# A minibinder for a Rap1a immunity protein domain

The target is a Rap1a immunity protein domain-containing protein from Enterobacterales. Its site is mostly helical, with adjoining loops, and mixes hydrophobic and charged side chains.

Target sequence: MKKVMLLNGLIGMLLLFPLYSQAVTLSGYLEVKRLLALDHPSNKQLESVTQAYLNGIANGFNFYAVAVKIENQNNDNFRPLYCPPPKVEQNGDFMVKHIDAYLDKNPEVKKKQKETPLELIYILALQDAYPCHADGSL

Starting sequence of the 90-residue minibinder: GKKGRFTIDELILLSRIGYANDALAYAETKEEKEEFKEILLEALEKLKKSKNPRVKRLLKKVKKEVLEKLRKLEKKSGDKFFRELIKEIQ

A model of the two together, with the target as the first chain:
Amino acid sequence: MKKVMLLNGLIGMLLLFPLYSQAVTLSGYLEVKRLLALDHPSNKQLESVTQAYLNGIANGFNFYAVAVKIENQNNDNFRPLYCPPPKVEQNGDFMVKHIDAYLDKNPEVKKKQKETPLELIYILALQDAYPCHADGSL
Amino acid sequence: GKKGRFTIDELILLSRIGYANDALAYAETKEEKEEFKEILLEALEKLKKSKNPRVKRLLKKVKKEVLEKLRKLEKKSGDKFFRELIKEIQ
């Protein structure tokens, strides 16, 4: 009751919108990576929850990737946001690899890590690693 | 821009559907369940309003996958929270 009033006491939208943004931010990603690098006995639970979150984000992108493959077969005018390699599983581990490579190449994006959605970093990483041809093909 | 293209915002909404739907398996408190439910429903509602026919077609597949995961959670937990959420999405 008190937690609900505190979280939603400002007409719900204020409390929920900031929590949504901060729950999946670059700063949250970097903090979880820092904590997982510490060799604590409780990291197994943190690792499992984190993997589920990252796989969930990747699954959302996989919905898009399926749509891209179908539309490219049937529609020459479709222009995808990025053009990933065929037959590579784009799971949470794939996402982490590409996000981390992008951050190493572009460390300045960390200056606004508290305002930056993790999904945006992943999109930028995919566009950098897998640009489309001018006609939107691989 | 061009009609029919996916936008970055649409892709972010898809990721949030995936994130929220998977995170519900780990939600322990009523507050956590309500938070992930609201993320999931808001993202679905915003995508439903898209005028992009490719998004509309994809949304049918997305909802099917979301409902399949929620039905597994309901069956495993017996929690009426998931039954009510399934009814709201259908």
């Amino acid at each position: 009751m008190k937690k609900v009033m505190l979280l939603n006491g400002l007409i719900g939208m204020l409390l929920l919108f900031p929590l949504y943004s901060q729950a999946v931010t670059l700063s949250g990603y970097l903090e979880v990576k820092r904590l997982l690098a510490l060799d604590h006995p409780s990291n197994k639970q943190l690792e499992s929850v984190t993997q589920a979150y990252l796989n969930g984000i990747a699954n959302g992108f996989n919905f898009y990737a399926v749509a891209v493959k179908i539309e490219n077969q049937n529609n020459d005018n479709f222009r995808p946001l990025y053009c990933p390699p065929p037959k590579v599983e784009q799971n949470g581990d794939f996402m982490v690899k590409h996000i981390d490579a992008y951050l190493d190449k572009n460390p300045e994006v960390k200056k606004k890590q508290k305002e930056t959605p993790l999904e945006l970093i992943y999109i930028l990483a995919l566009q950098d690693a897998y640009p489309c041809h001018a006609d939107g093909s691989l | 821009g061009k009609k029919g293209r996916f936008t970055i915002d649409e892709l972010i909404l898809l990721s949030r559907i995936g994130y929220a739907n998977d995170a519900l398996a780990y939600a322990e408190t009523k507050e956590e369940k309500e938070e992930f439910k609201e993320i999931l429903l808001e993202a679905l509602e915003k995508l439903k309003k898209s005028k992009n026919p490719r998004v509309k077609r994809l949304l049918k597949k997305v909802k099917k996958e979301v409902l399949e995961k929620l039905r597994k959670l309901e069956k495993k937990s017996g929690d009426k929270f998931f039954r009510e959420l399934i009814k709201e999405i259908q």

All structures and binding changes here are computed from predicted interfaces, not measured. Each round makes substitutions in the parent, the best design so far, and is judged against it.

## The leading loop and helix 1

Problem 1. Binder loop residue Arg5 lies against the target's like-charged Arg79, and Ile8 in binder helix 1 touches target Leu81. Is binding gained or reduced with arginine 5 to glutamate plus isoleucine 8 to tyrosine?

Solution. Gained, in the prediction, and both substitutions carry forward. Tyr8 contacts target Leu81, Leu120 and Ile123 and hydrogen-bonds to Gln127, while the binder's Glu5 makes little contact. Fuller packing or relief of repulsion could contribute; this round cannot separate them.

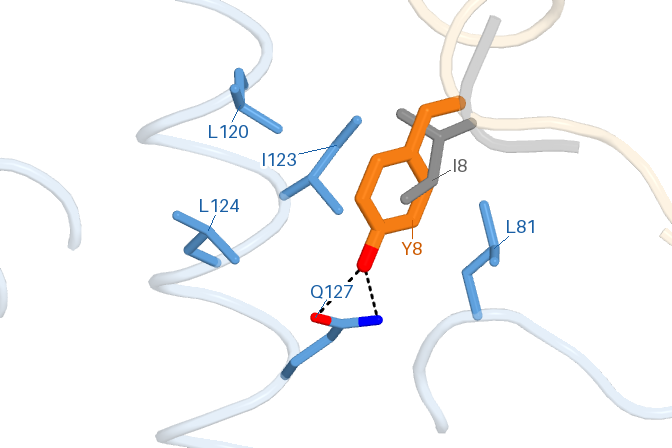
Isoleucine 8 to tyrosine, with the old side chain gray, the new one orange, and target Leu81, Leu120, Ile123 and Gln127 blue. Throughout, dashed lines are the polar contacts of just the one model drawn; a bond that most other predictions lack is treated as absent in the text.

Problem 2. Ser15 in binder helix 1 touches target Phe61 and hydrogen-bonds to Glu119. How would you characterise the impact of serine 15 to asparagine on the bound state?

Solution. The modelled bound state is greatly destabilised. No reliable pose emerges, perhaps because the larger amide cannot fit where serine does.

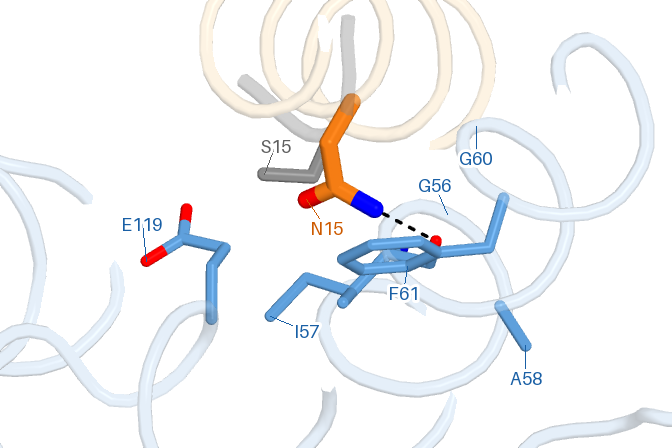
Serine 15 to asparagine, beside target Ile57, Phe61 and Glu119.

Problem 3. The binder's Glu5 only grazes target Phe78 and Arg79. Is glutamate 5 to leucine a gain or a loss for binding, in your view?

Solution. Seemingly a large loss, as computed. The binder can no longer be placed with confidence. This loop position may prefer a polar side chain, but its slight contacts do not explain so large an effect.

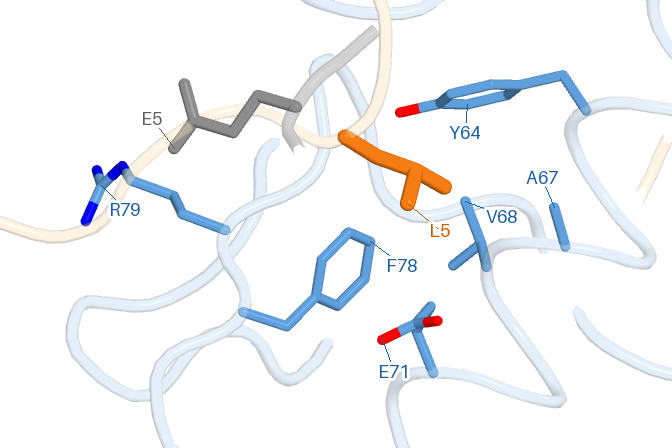
Glutamate 5 to leucine, with target Tyr64, Phe78 and Arg79.

Problem 4. Binder Ser15 meets target Phe61 and Glu119, while Glu42 in binder helix 2 brushes target Ser21. How does binding shift, if at all, with serine 15 to phenylalanine plus glutamate 42 to valine?

Solution. Predicted binding shifts sharply downward, leaving no dependable pose. Crowding at position 15 would agree with the asparagine result, though valine's share is unknown.

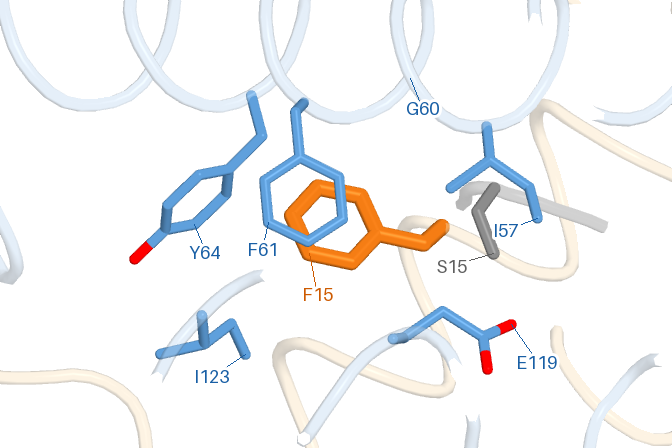
Serine 15 to phenylalanine, near target Ile57, Phe61 and Glu119.

Problem 5. The parent's Glu5 still skims target Phe78 and Arg79. Does glutamate 5 to glutamine improve binding to the target?

Solution. No, it is predicted to be roughly neutral, and the parent stays. Gln5 rests on target Arg79 and hydrogen-bonds to its backbone, and binder Phe36 picks up target Tyr20. The negative charge at position 5 appears dispensable.

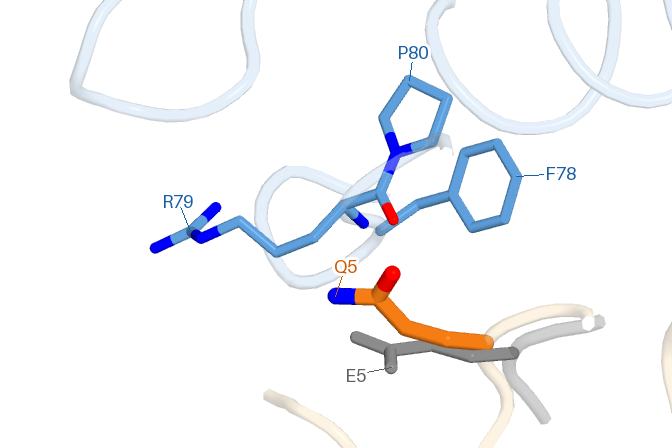
Glutamate 5 to glutamine, beside target Phe78, Arg79 and Pro80.

## Helices 3 and 2

Problem 6. Arg54 in binder helix 3 lies against target Phe78 and forms salt bridges with Glu71 and Asp76. Would arginine 54 to glutamate leave the design binding any differently from the parent?

Solution. Yes, more weakly in the model, with no trustworthy pose. Reversing the charge probably turns attraction to these acidic residues into repulsion.

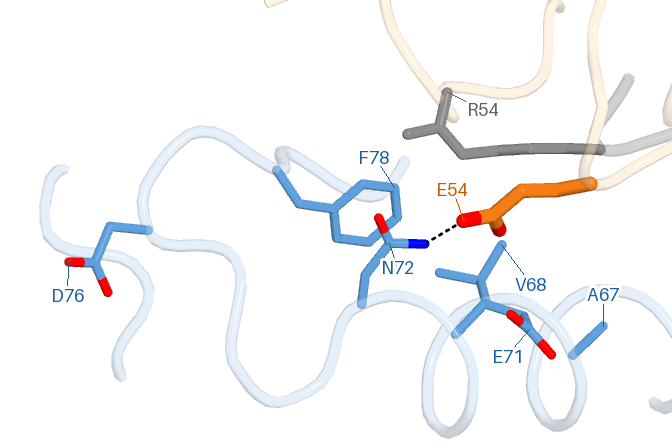
Arginine 54 to glutamate, with target Glu71, Asp76 and Phe78.

Problem 7. Glu42 in binder helix 2 has only glancing contact with target Ser21. Is binding gained or reduced with glutamate 42 to proline?

Solution. Gained, as modelled, and this variant becomes the parent. Pro42 has no consistent contact with the target, so contacts do not explain the gain. Proline restricts the backbone and might alter how helix 2 sits.

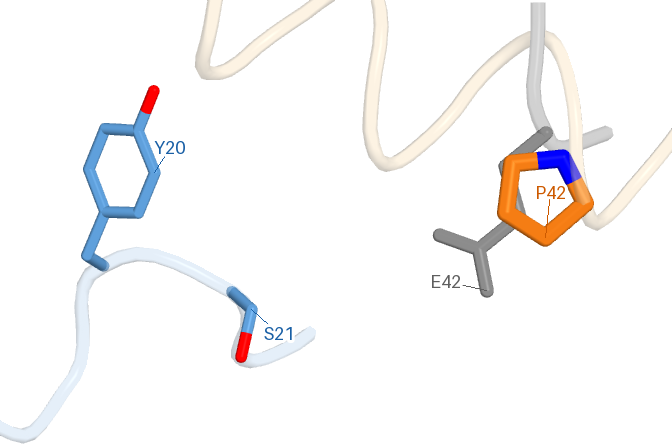
Glutamate 42 to proline, with target Tyr20 and Ser21.

## The face of helix 1

Problem 8. Leu14 in binder helix 1 lightly touches target Gly60 and Tyr64. How would you characterise the impact of leucine 14 to glutamine on the bound state?

Solution. The predicted bound state is strongly destabilised, and the pose becomes uncertain. Leucine may support the binder's fold or a hydrophobic part of the interface, roles that suit a polar amide poorly.

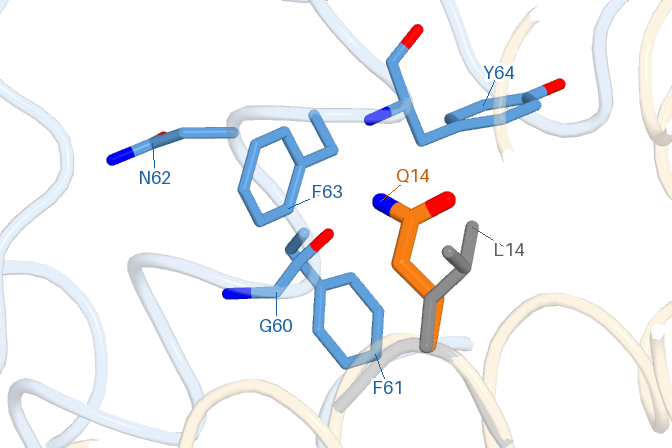
Leucine 14 to glutamine, laid onto the parent's pose near target Gly60, Phe63 and Tyr64.

Problem 9. Tyr19 in binder helix 1 presses against target Tyr53, Gly56 and Ile57, with a hydrogen bond between its backbone and that of Gly56. Is tyrosine 19 to glycine a gain or a loss for binding?

Solution. Seemingly a large gain in predicted binding, and Gly19 carries forward. Glycine hardly touches the target, but the pose shifts. Binder Ile12 gains contact with target Leu120, binder Arg16 with target Glu119, and binder Tyr26 forms a backbone hydrogen bond with target Gln45. The binder's Ser15 and Asp22 lose their hydrogen bonds to target Glu119 and Asn59, respectively. Removing the ring probably lets the whole helix settle better.

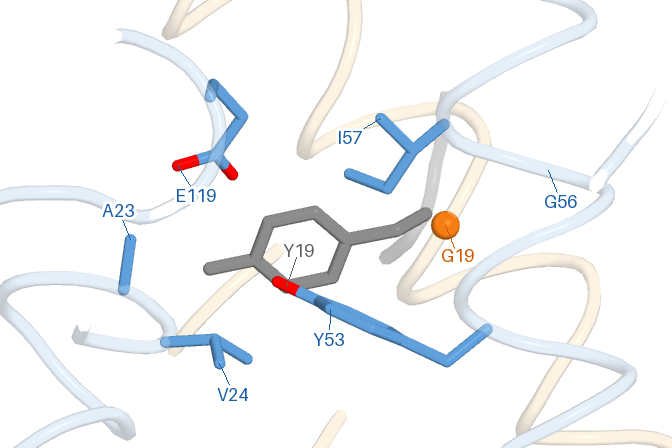
Tyrosine 19 to glycine, facing target Tyr53, Gly56 and Ile57.

Problem 10. In helix 1, binder Arg16 touches target Ala23 and forms a salt bridge with Glu119. Binder Tyr26 covers target Ser48, Val49 and Ala52. How does binding shift, if at all, with arginine 16 to valine plus tyrosine 26 to phenylalanine?

Solution. It shifts far downward in the prediction. Phe26 keeps tyrosine's contacts, while Val16 touches target Gln22, Ala23, Ile57 and Glu119 but offers no charge. The missing salt bridge is a plausible cause, although neither substitution is isolated.

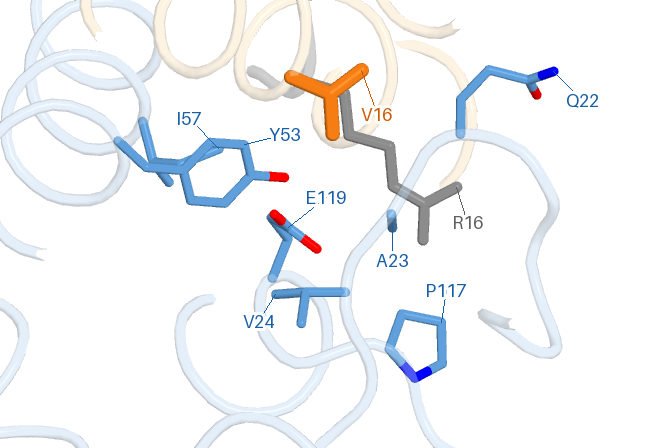
Arginine 16 to valine, among target Gln22, Ala23, Ile57 and Glu119.

## The leading loop and the far half of helix 1

Problem 11. The parent's Glu5 now rests on target Arg79 and hydrogen-bonds to its backbone. Does glutamate 5 to arginine improve binding to the target?

Solution. No, the computed effect is roughly neutral, so Glu5 stays. Arg5 makes the same contacts, suggesting that either charge serves. It also hints that Tyr8 drove the first round's gain, though the parent has since changed.

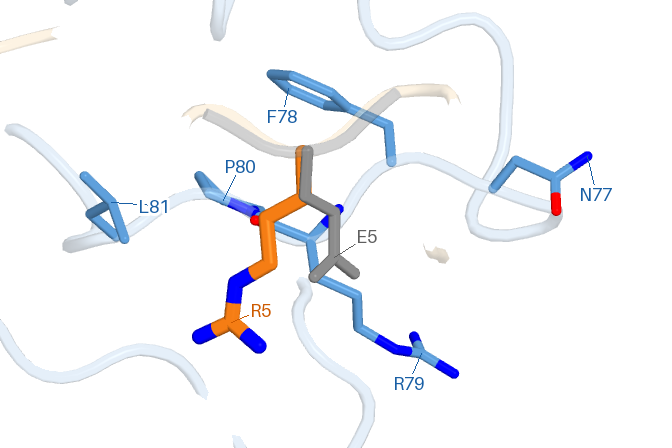
Glutamate 5 to arginine, beside target Phe78, Arg79 and Pro80.

Problem 12. Binder Glu5 engages target Arg79, and Asp22 in binder helix 1 sits against target Gly56. Would glutamate 5 to lysine plus aspartate 22 to alanine leave the design binding any differently?

Solution. Yes, it is expected to bind more weakly. Lys5 touches target Phe78 in place of Arg79, and binder Ala22 scarcely reaches the target. Binder Glu65 also loses its hydrogen bond to target Asn59. Either substitution could be responsible.

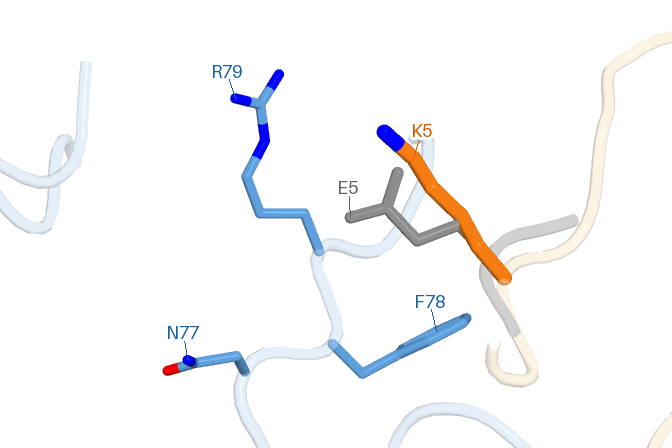
Glutamate 5 to lysine, near target Asn77, Phe78 and Arg79.

Problem 13. Binder Arg16 pairs with target Glu119, and binder Tyr26 lies across target Ser48, Val49 and Ala52. Is binding gained or reduced with arginine 16 to glycine plus tyrosine 26 to alanine?

Solution. Greatly reduced, according to the model. Gly16 makes little contact, and Ala26 retains only target Val49 and the backbone hydrogen bond with Gln45. The lost salt bridge and thinner packing may both matter.

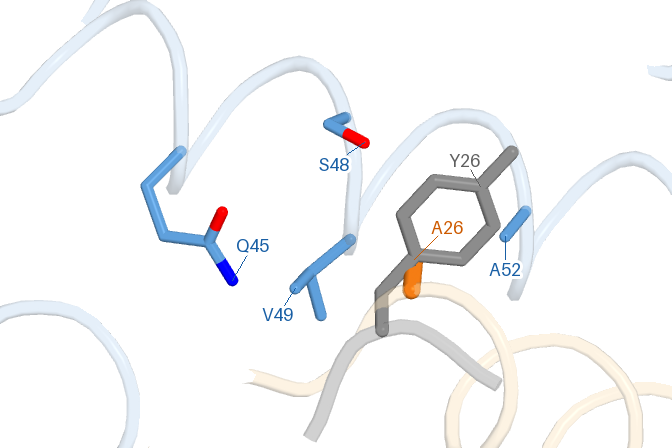
Tyrosine 26 to alanine, with target Gln45, Ser48, Val49 and Ala52.

Problem 14. Binder Gly19 just brushes target Ala52, Tyr53, Gly56 and Ile57. How would you characterise the impact of glycine 19 to phenylalanine on the bound state?

Solution. The computed bound state is severely destabilised. Phe19 contacts target Tyr53, Gly56 and Ile57, but these lose their respective contacts with binder Ala23, Asp22 and Ser15. Like tyrosine, phenylalanine seems to prop the helix away from the target.

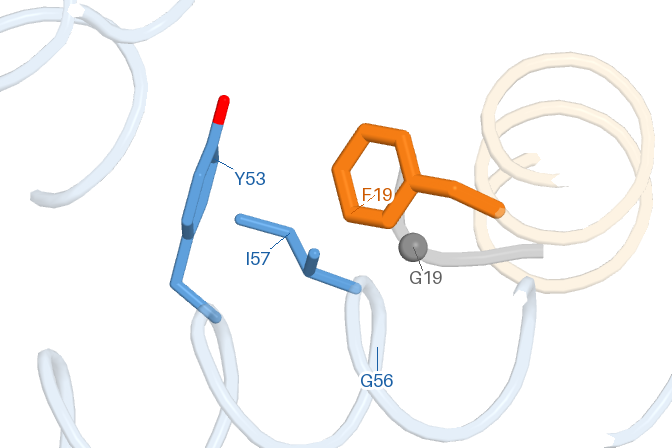
Glycine 19 to phenylalanine, facing target Tyr53, Gly56 and Ile57.

## Helices 1 and 3

Problem 15. Leu11 in binder helix 1 nestles among target Phe61, Tyr64, Leu81 and Ile123. Glu65 in binder helix 3 touches target Phe63 and hydrogen-bonds to Asn59. Is leucine 11 to phenylalanine plus glutamate 65 to leucine a gain or a loss?

Solution. Seemingly a large loss of predicted binding. Phe11 gives up target Ile123, binder Leu65 finds no lasting contact, and binder Ile12 loses target Leu120 and Ile123. An overfilled pocket and the missing hydrogen bond are both possible causes.

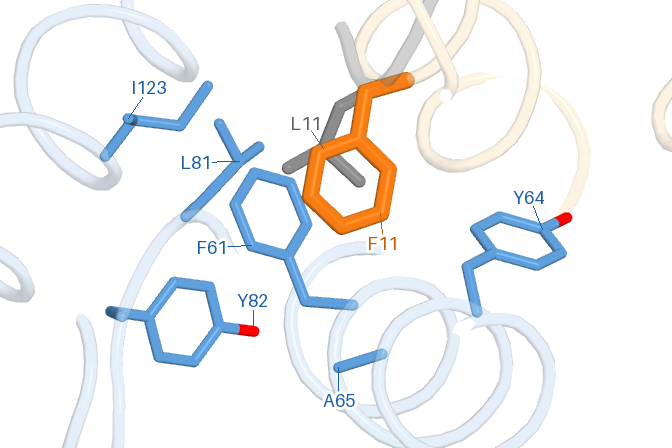
Leucine 11 to phenylalanine, among target Phe61, Tyr64, Leu81 and Ile123.

Problem 16. In binder helix 3, Lys61 and Glu65 both touch target Phe63, and the glutamate hydrogen-bonds to target Asn59. How does binding shift, if at all, with lysine 61 to phenylalanine plus glutamate 65 to tyrosine?

Solution. Modelled binding doesn't shift appreciably, so the parent stays. Binder Tyr65 touches target Phe63, while the binder's new Phe61 makes no steady contact. Added contacts from binder Leu14 and Asp22 may offset those lost.

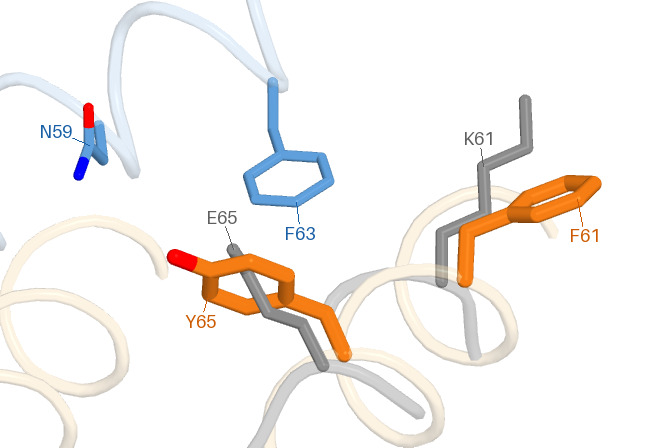
Lysine 61 to phenylalanine and glutamate 65 to tyrosine, near target Asn59 and Phe63.

Problem 17. Binder Arg16 rests on target Ala23 and forms its salt bridge with Glu119. Would arginine 16 to isoleucine leave the design binding any differently from the parent?

Solution. Yes, far more weakly in the prediction, with no reliable pose. This substitution isolates position 16 and, in agreement with the valine and glycine rounds, suggests that the salt bridge matters.

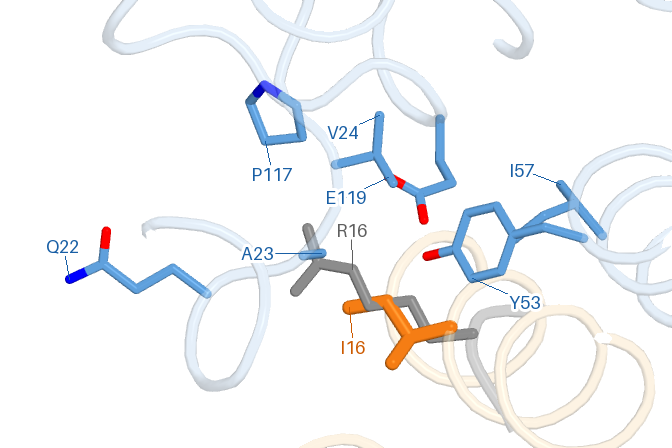
Arginine 16 to isoleucine, laid onto the parent's pose near target Ala23, Pro117 and Glu119.

## The whole interface

The best design comes from round 9 and is predicted to bind far better than the start, with a confidently modelled interface. It carries arginine 5 to glutamate, isoleucine 8 to tyrosine, tyrosine 19 to glycine and glutamate 42 to proline.

Final sequence: GKKGEFTYDELILLSRIGGANDALAYAETKEEKEEFKEILLPALEKLKKSKNPRVKRLLKKVKKEVLEKLRKLEKKSGDKFFRELIKEIQ

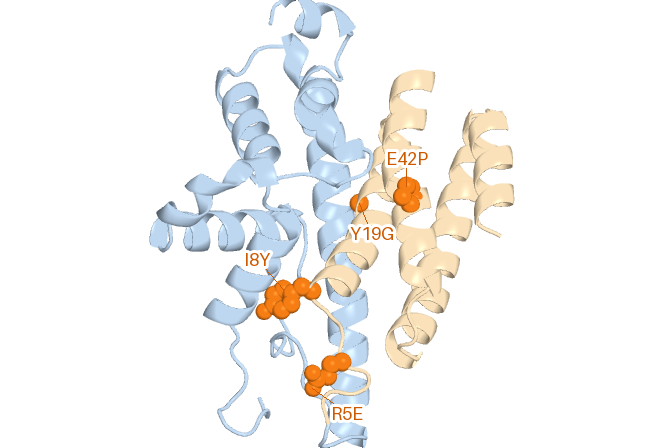
The final complex, with the target pale blue, the binder pale orange and the side chains that differ from the start as orange spheres.

The predictions favor a binder whose helix 1 fits closely along the target. Its Tyr8, Leu11 and Ile12 cover the hydrophobic patch formed by target Phe61, Tyr64, Leu81, Leu120 and Ile123, while the ring of binder Tyr26 covers target Val49 and Ala52. Between them, the binder does best with hydrophobic Leu14 and small residues at Ser15 and Gly19.

They also favor positive charge opposite the target's acids: binder Arg16 facing target Glu119, and binder Arg54 facing target Glu71. Binder position 5 accepts glutamate, glutamine or arginine, positions 61 and 65 tolerate an aromatic pair without benefit, and Pro42 helps for reasons the contacts leave open. The changes to avoid in the binder, by these predictions, are added bulk at 15 or 19, a polar amide at 14, leucine at 5, and loss of positive charge at 16 or its reversal at 54.